Side-chain swaps in a nanobody against a DUF3303 protein

A glutamine ringed by hydrogen-bonding side chains of the binder marked the site where a 120-residue nanobody was modelled on its target, a DUF3303 domain-containing protein from unclassified Caldilineaceae. All structures and binding effects here were computed, and only experiments could confirm them.

Target sequence: MMLYKLIITFDARDGEAGAGQRFFAQNIAPLVQGHGRVYVGEIWWTMWGEIPQFLGGIIAEGSADALRELVRTDRWQKLWEEFKSLVDNLSLRLVQEEV

Starting nanobody: QVQLQESGGGLVQPGGSLRLSCAASGLSIKDNAMSWYRQAPGKERELVATTSSVRPEPQYADSVKGRFTISRDNAKNTVSLQMNSLKPEDTAVYYCNLIRLYRGRLENYWGQGTQVTVSS

The predicted pose of the binder on its target:
């Protein structure tokens, strides 16, 4: 089975270590849950080592189409711009994994 | 045990109004995202509205902007959805949802749903 994943990474800004996590949990996750055929996957926070500090996944099974549709929505675009204003080095990549 | 209980669904004519309510128990809504989703027969579940503790303004699906208002009452531990100018395409089961970030994990809680039917 092929999994497709949007991988979100970012680093916390000085003085507000939790803002990115809260934004993901409270704004991105609800949008993902309502999109259909996608779901929030694993979430990682780096305890030590090199950046990125946060890694979070959004998963689709069998096809990446739903992930591509999600990131093209106006709601995603607006939230993404706001997310950029809260964190450093915000990045998005699409990857695949055979399981 | 965390529970979400919806109420306020029913049958209404086009142009009418309904107010949905969701009472949470076992967990405070104060620092968590509260959302309403809906699912019509044969369609995927869609996000209707979200209120979060980290943004001042709620977010709405484009199809309900200007007609629906989400609000929360932290003291009563409830979230509500005022639905005005209802249309047949608003017919769906409406679900209350709570997302909590706890110790690096997302905890996700759902109510059982309340039916809203808009029909003449």
């Amino acid at each position: 089975m092929m999994l497709y994943k949007l991988i979100i990474t970012f680093d916390a800004r000085d003085g507000e270590a939790g803002a990115g996590q809260r934004f993901f949990a409270q704004n991105i996750a609800p949008l993902v849950q309502g999109h259909g055929r996608v779901y929030v996957g694993e979430i990682w926070w780096t305890m030590w080592g090199e950046i990125p500090q946060f890694l979070g996944g959004i998963i689709a099974e069998g096809s990446a189409d739903a992930l591509r549709e999600l990131v093209r929505t106006d709601r995603w675009q607006k939230l993404w711009e706001e997310f950029k204003s809260l964190v450093d080095n915000l990045s998005l990549r699409l990857v695949q994994e055979e399981v | 045990q965390v529970q979400l209980q919806e109420s306020g669904g029913g049958l209404v004519q086009p142009g009418g109004s309904l107010r949905l309510s969701c009472a949470a128990s076992g967990l405070s809504i104060k620092d968590n995202a509260m959302s309403w989703y809906r699912q019509a027969p044969g369609k995927e579940r869609e996000l209707v509205a979200t209120t979060s503790s980290v943004r001042p303004e709620p977010q709405y699906a484009d199809s309900v902007k200007g007609r629906f208002t989400i609000s929360r009452d932290n003291a009563k531990n409830t979230v509500s959805l005022q639905m005005n100018s209802l249309k047949p395409e608003d017919t769906a089961v409406y679900y209350c949802n709570l997302i909590r970030l706890y110790r690096g994990r997302l905890e996700n809680y759902w109510g059982q749903g309340t039916q809203v039917t808009v029909s003449s």

Residues were numbered sequentially along each chain, not by an antibody scheme. The glutamine, target Gln33, lay in a helix and bonded to binder Tyr37, Asn97 and Asn108. The binder's CDR1 and CDR2 loops met target Gln26, while CDR3 reached the target's strand residues Val40 and Ile43. Each trial applied one or more swaps to the current lead, initially the starting nanobody.

In trial 1, R55F/G104R/N108E gave a complex predicted to be far looser than that of the current lead. Binder Arg55 in CDR2 had formed a salt bridge with target Glu82, while in CDR3 Gly104 had grazed target Ile43 and Asn108 had bonded to target Gln33. The variant could not be placed reliably, so no single swap could be blamed.

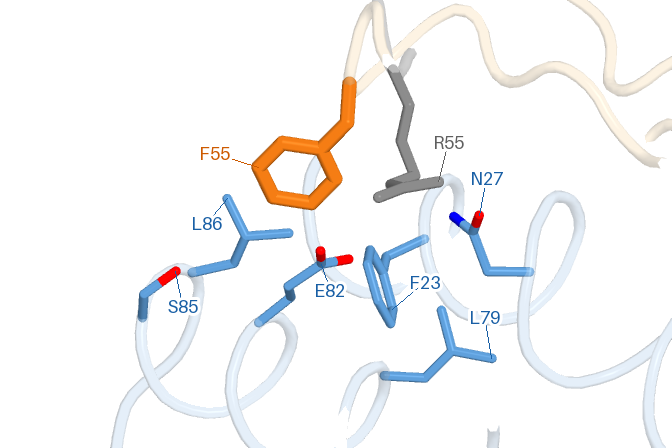
R55F is shown with the old side chain in gray, the new one in orange and target residues, including Phe23, Asn27 and Glu82, in blue. These views use one predicted model apiece and draw its polar contacts as dashes; the discussion ignores those that don't recur across predictions.

Trial 2 set A33L/I99E/L106M against the current lead, and the prediction was far worse. Binder Ala33 in CDR1 had rested on target Gln26. In CDR3, Ile99 had covered target Ala29, Pro30 and Gln33, and Leu106 had covered target Ala25, Val40 and Ile43. Burying a glutamate or crowding Gln26 with leucine could have been costly, but no dependable structure emerged to support either idea.

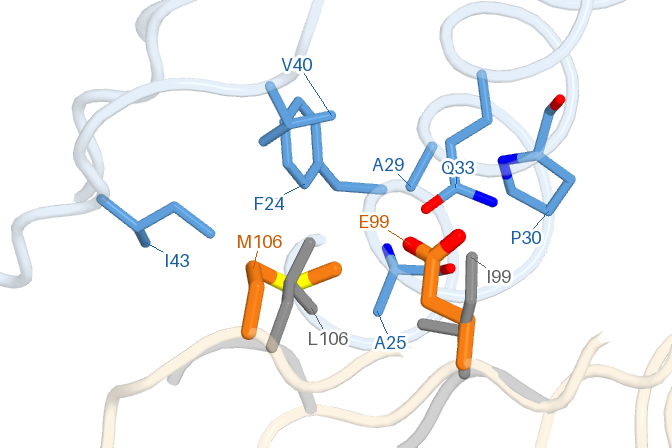
L106M and I99E are laid onto the earlier design's pose, near target Ala25, Ala29, Pro30, Gln33, Val40 and Ile43.

Carrying Y102R in trial 3, the binder was essentially unchanged in predicted binding. Neither tyrosine nor arginine at this CDR3 position kept a steady hold on the target, which probably explained why the added charge mattered little. Tyrosine stayed.

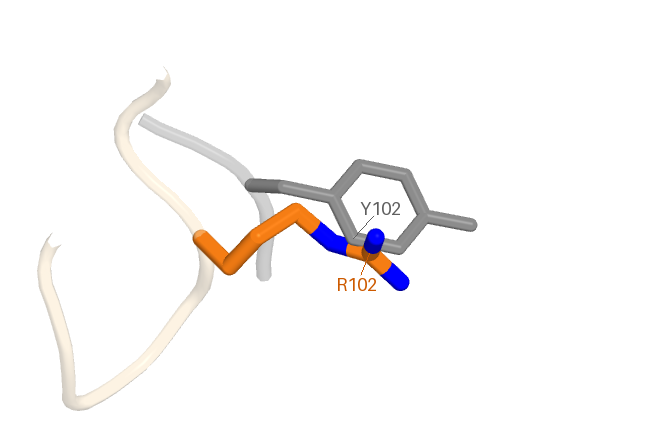
Y102R is shown, with no target residue near enough to draw.

For Q59V in trial 4, computed binding held steady. Binder Gln59 in CDR2 had leaned on target Leu79, whereas the shorter valine only brushed target Arg75. The Leu79 contact thus appeared dispensable, though the swap was not kept.

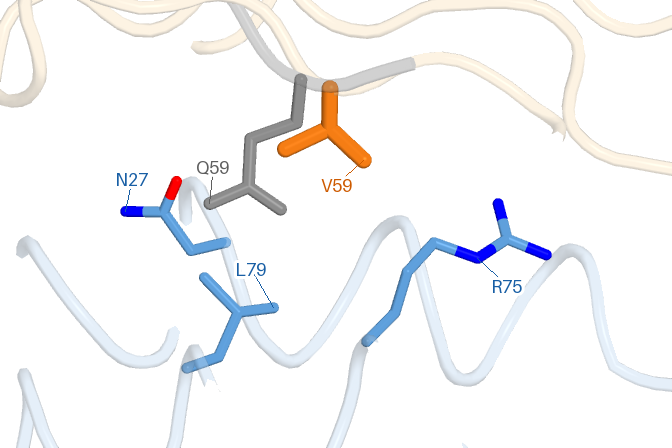
Q59V is shown with target Asn27, Arg75 and Leu79.

In trial 5, the complex bearing R55T was predicted to be tighter than that of the current lead. Binder Arg55 had lain against target Asn27 and paired with target Glu82. Threonine gave up the salt bridge and hydrogen-bonded to Asn27, while binder Arg45 gained a bond to the backbone of target Gln33. An exposed salt bridge often yields little net energy, and a short polar side chain may have been cheaper to hold in place. This variant became the current lead.

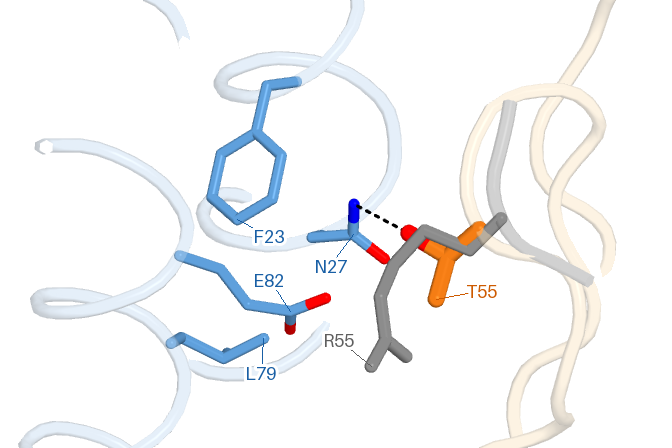
R55T is shown with target Phe23, Asn27, Leu79 and Glu82.

Trial 6 compared L106Q with the current lead, and modelled binding was far worse. Binder Leu106 had spanned target Ala25, Val40 and Ile43, but glutamine retained only Ala25. A polar amide presumably made a poor partner for the two aliphatic strand residues. Because the swap came alone, it showed how strongly the prediction depended on this position, and leucine was retained.

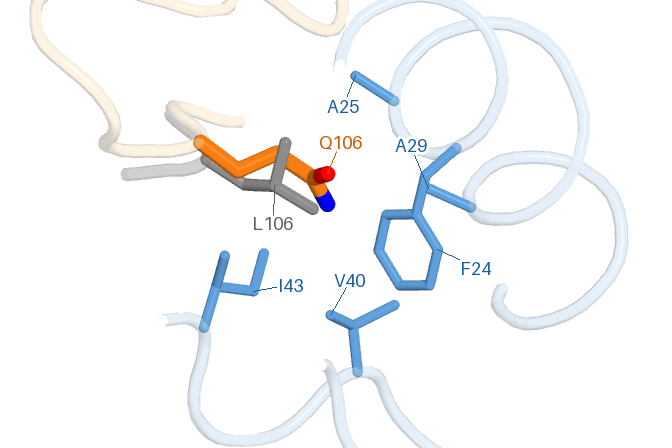
L106Q is shown with target Phe24, Ala25, Ala29, Val40 and Ile43.

With V54I in trial 7, the binder was expected to bind about as well as the current lead. Binder Val54 in CDR2 had touched target Arg22 and Gln26, and the larger isoleucine also reached target Phe23. Elsewhere, binder Glu44 gained a salt bridge to target Arg37 and binder Gln59 left target Leu79. The swap was set aside.

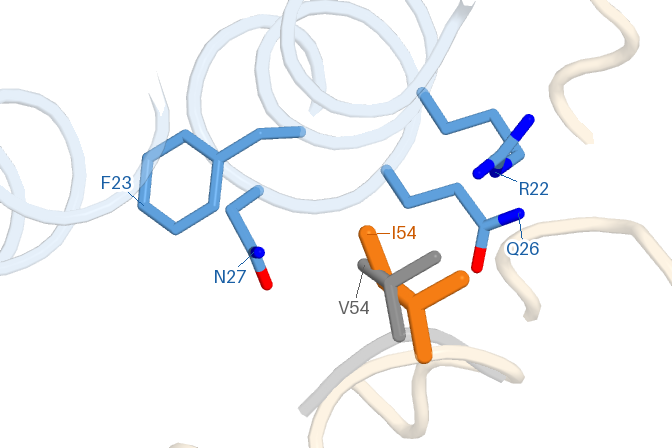
V54I is shown with target Arg22, Phe23, Gln26 and Asn27.

For A33G in trial 8, the computed verdict was improved binding. Binder Ala33 had pressed against target Gln26, whereas glycine formed a backbone hydrogen bond to it. Removing the methyl group may have let the main chain approach and the binder settle differently. Binder Thr55 gained contact with target Phe23 and binder Leu101 with target Ile43, although some contacts lapsed, including the bond from binder Arg45. The current lead now carried A33G/R55T.

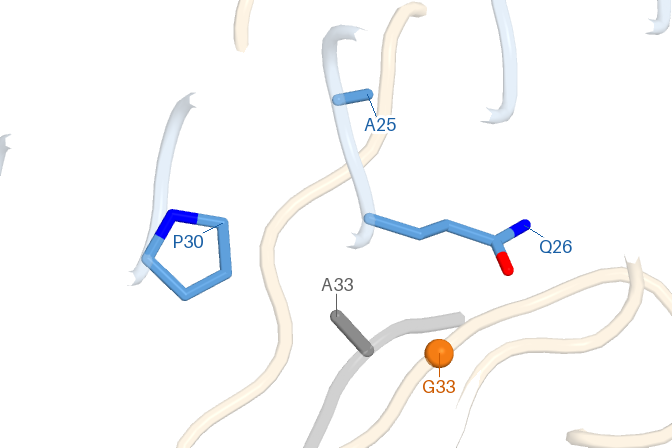
A33G is shown with target Ala25, Gln26 and Pro30.

In trial 9, the complex formed with R103G was predicted to be no different from that of the current lead. This CDR3 position had no lasting contact with the target before or after, so the arginine seemed to contribute little. The swap was not adopted in this trial.

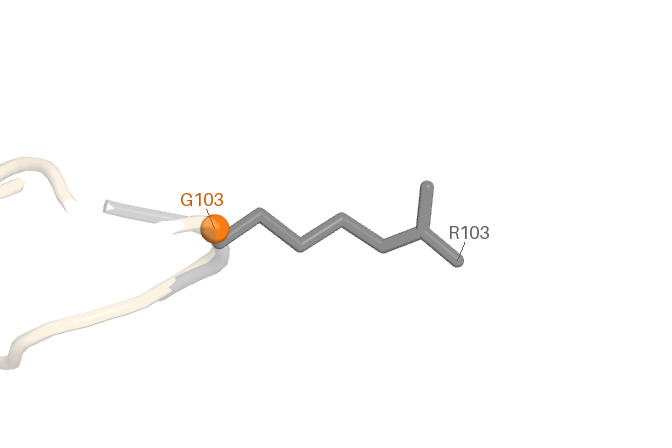
R103G is shown, with no target residue within drawing range.

Trial 10 weighed G33A/S53A/T55R against the current lead, and predicted binding was worse. Binder position 33 lost its backbone bond to target Gln26. Binder Ala53 kept its own backbone bond to that glutamine but lacked the hydroxyl through which serine had also bonded. Binder Arg55 regained the salt bridge to target Glu82, while binder Ser52 lost a bond to target Asn27. Since two favorable swaps were undone at once, the cost of S53A itself remained unknown, and the variant was dropped.

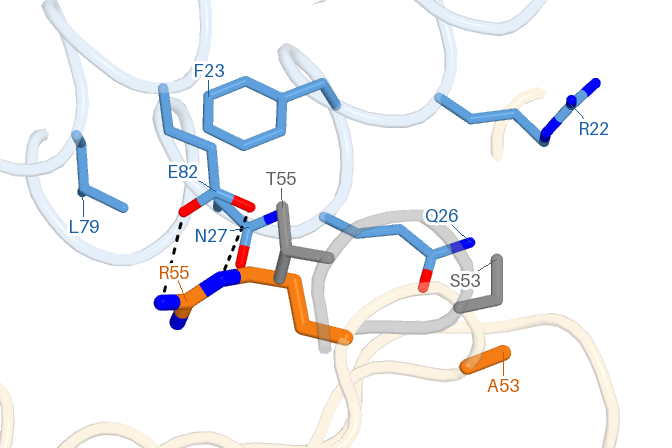
T55R and S53A are shown with target residues including Phe23, Gln26, Asn27 and Glu82.

Carrying G104I in trial 11, the binder matched the current lead in modelled binding. Binder Gly104 had skimmed target Trp45, and isoleucine made only glancing contact with target Ile43 and Trp45, while binder Leu101 slipped off Ile43. The added nonpolar surface apparently went largely unused, and the current lead stood.

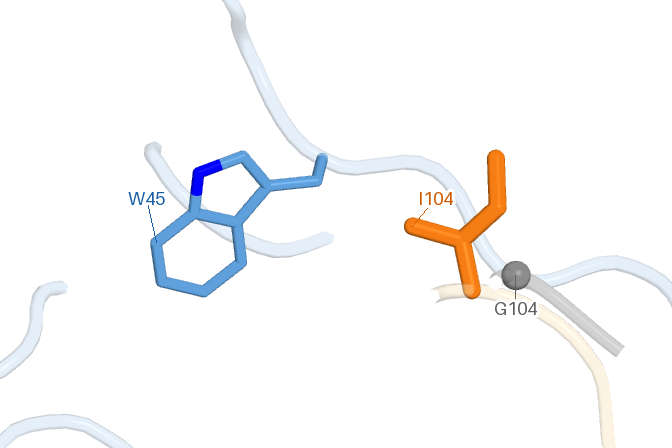
G104I is shown with target Trp45.

When V54I was repeated in trial 12, now alongside binder Gly33, computed binding again held steady. Valine already reached target Arg22 and Phe23 in this background, and isoleucine found no further partner. Either branched side chain seemed adequate, and valine stayed.

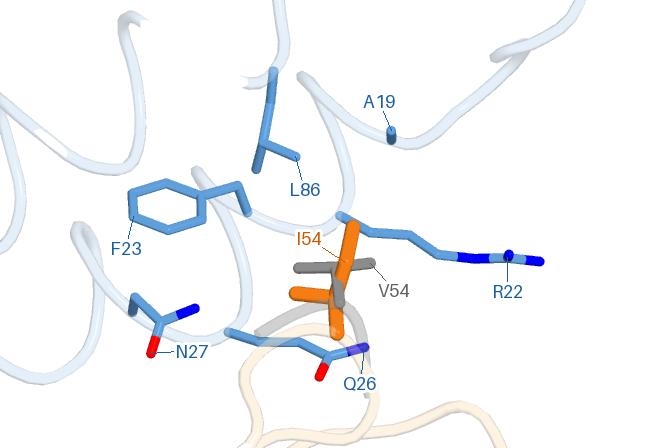
V54I is shown with target residues including Ala19, Arg22, Phe23 and Leu86.

In trial 13, D31M gave a complex expected to be about as tight as that of the current lead. Binder Asp31 in CDR1 had bonded to target Gln26 through its backbone. Methionine preserved that bond and added contact with target Arg22. The useful part of this residue was probably its main chain, and the swap was not kept.

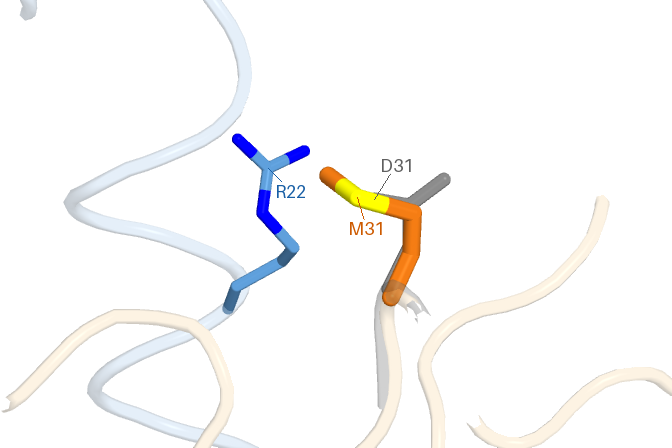
D31M is shown with target Arg22.

Trial 14 set P56T/R103G/G104I against the current lead, and predicted binding was better. Binder Pro56 in CDR2 had made no stable contact, but threonine formed a backbone hydrogen bond to target Glu82. Binder Gly103 remained clear of the target, while binder Ile104 now sat against target Ile43 and Trp45, and binder Leu101 reached target Phe54. Replacing proline frees a backbone NH, and glycine may have helped CDR3 bend to seat the isoleucine. R103G and G104I had each been neutral alone, but P56T was never isolated, so the gain could have come from it or from the combination. All three swaps entered the current lead.

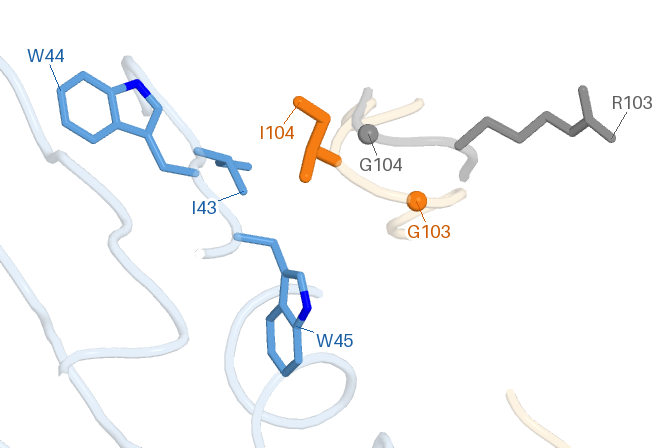
G104I and R103G are shown with target Ile43, Trp44 and Trp45.

With L101F in trial 15, the binder was about unchanged in predicted affinity. Binder Leu101 had nestled among target Gln21, Ala25, Ile43 and Phe54, and the aromatic ring extended to target Phe24 and Trp45 as well. However, binder Ile104 and Leu106 both lost contact with target Ile43, suggesting that the ring gained ground at its neighbors' expense. Leucine was retained.

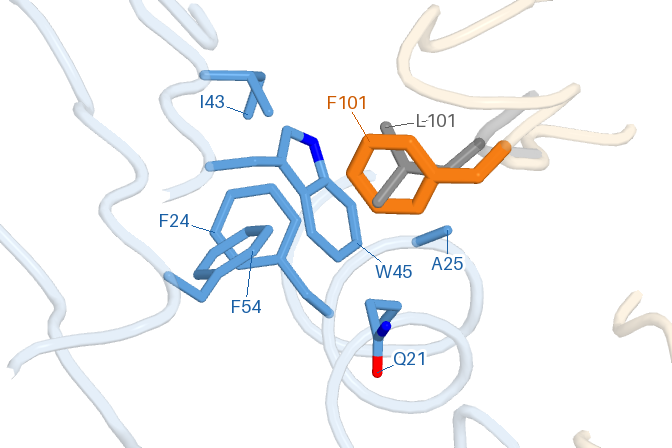
L101F is shown with target Gln21, Phe24, Ala25, Ile43, Trp45 and Phe54.

For G33A/L106H/N108V in trial 16, computed binding worsened sharply. Binder Gly33 had bonded to target Gln26, binder Leu106 had covered target Val40 and Ile43, and binder Asn108 had bonded to target Gln33. No trustworthy arrangement of the new complex was found. Earlier single swaps cast suspicion on both the alanine and the polar histidine, and valine has no side-chain group for hydrogen bonding, but their shares could not be separated. The variant was discarded.

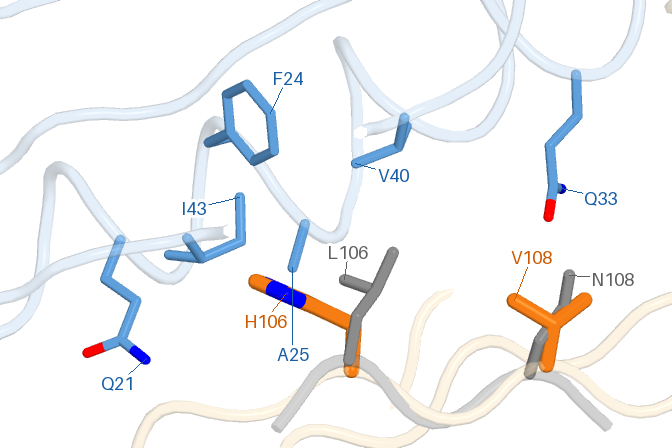
L106H and N108V are shown with target residues including Ala25, Gln33, Val40 and Ile43.

In trial 17, the complex bearing Q59N was predicted to be much like that of the current lead in strength. Shortening the binder's amide side chain exchanged contact with target Leu79 for packing and a hydrogen bond at target Arg75. As with valine earlier, the position appeared tolerant, and glutamine stayed.

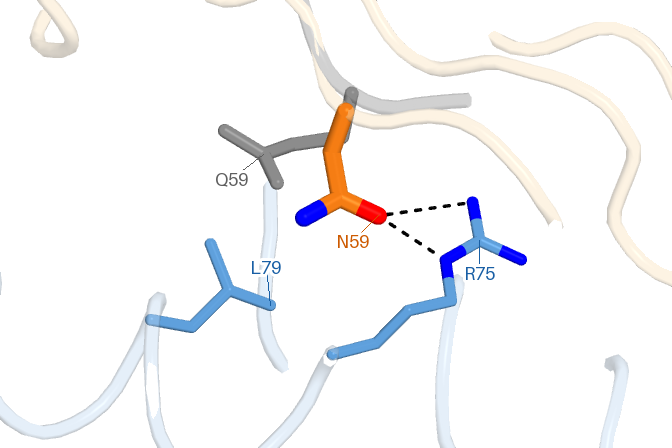
Q59N is shown with target Arg75 and Leu79.

The best design overall was that of trial 14, which carried A33G/R55T/P56T/R103G/G104I. It was predicted to bind far better than the starting nanobody, and its interface was modelled with confidence.

Final nanobody: QVQLQESGGGLVQPGGSLRLSCAASGLSIKDNGMSWYRQAPGKERELVATTSSVTTEPQYADSVKGRFTISRDNAKNTVSLQMNSLKPEDTAVYYCNLIRLYGIRLENYWGQGTQVTVSS

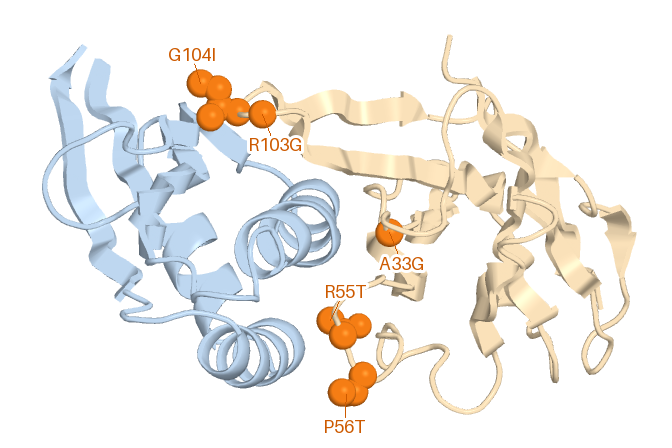
The whole final complex is shown with the target in pale blue, the binder in pale orange and the side chains that differ from the start as orange spheres.

Taken together, the predictions favored a binder that met the target's helices with small residues and hydrogen bonds. Target Gln26 was held by the backbones of binder positions 31, 33 and 53 and by binder Ser52, with glycine preferred to alanine at 33. At binder position 55, threonine was preferred to arginine despite the lost salt bridge, and binder Thr56 offered its backbone to target Glu82 as part of a favorable combination. Binder Tyr37, Asn97 and Asn108 remained the polar partners of target Gln33, although none was tested alone.

From the middle of CDR3, the predictions favored nonpolar side chains, most clearly binder Leu106 over target Val40 and Ile43. Binder Ile99 covered target Ala29 and Pro30, position 101 accepted leucine or phenylalanine, and Ile104, next to Gly103, reached target Ile43 and Trp45. The models argued against a polar residue at binder position 106 and, less certainly because the swaps came in groups, against charge at 99 or replacement of Asn108. New side-chain contacts at binder positions 31, 54, 59 and 101 brought no predicted gain on their own.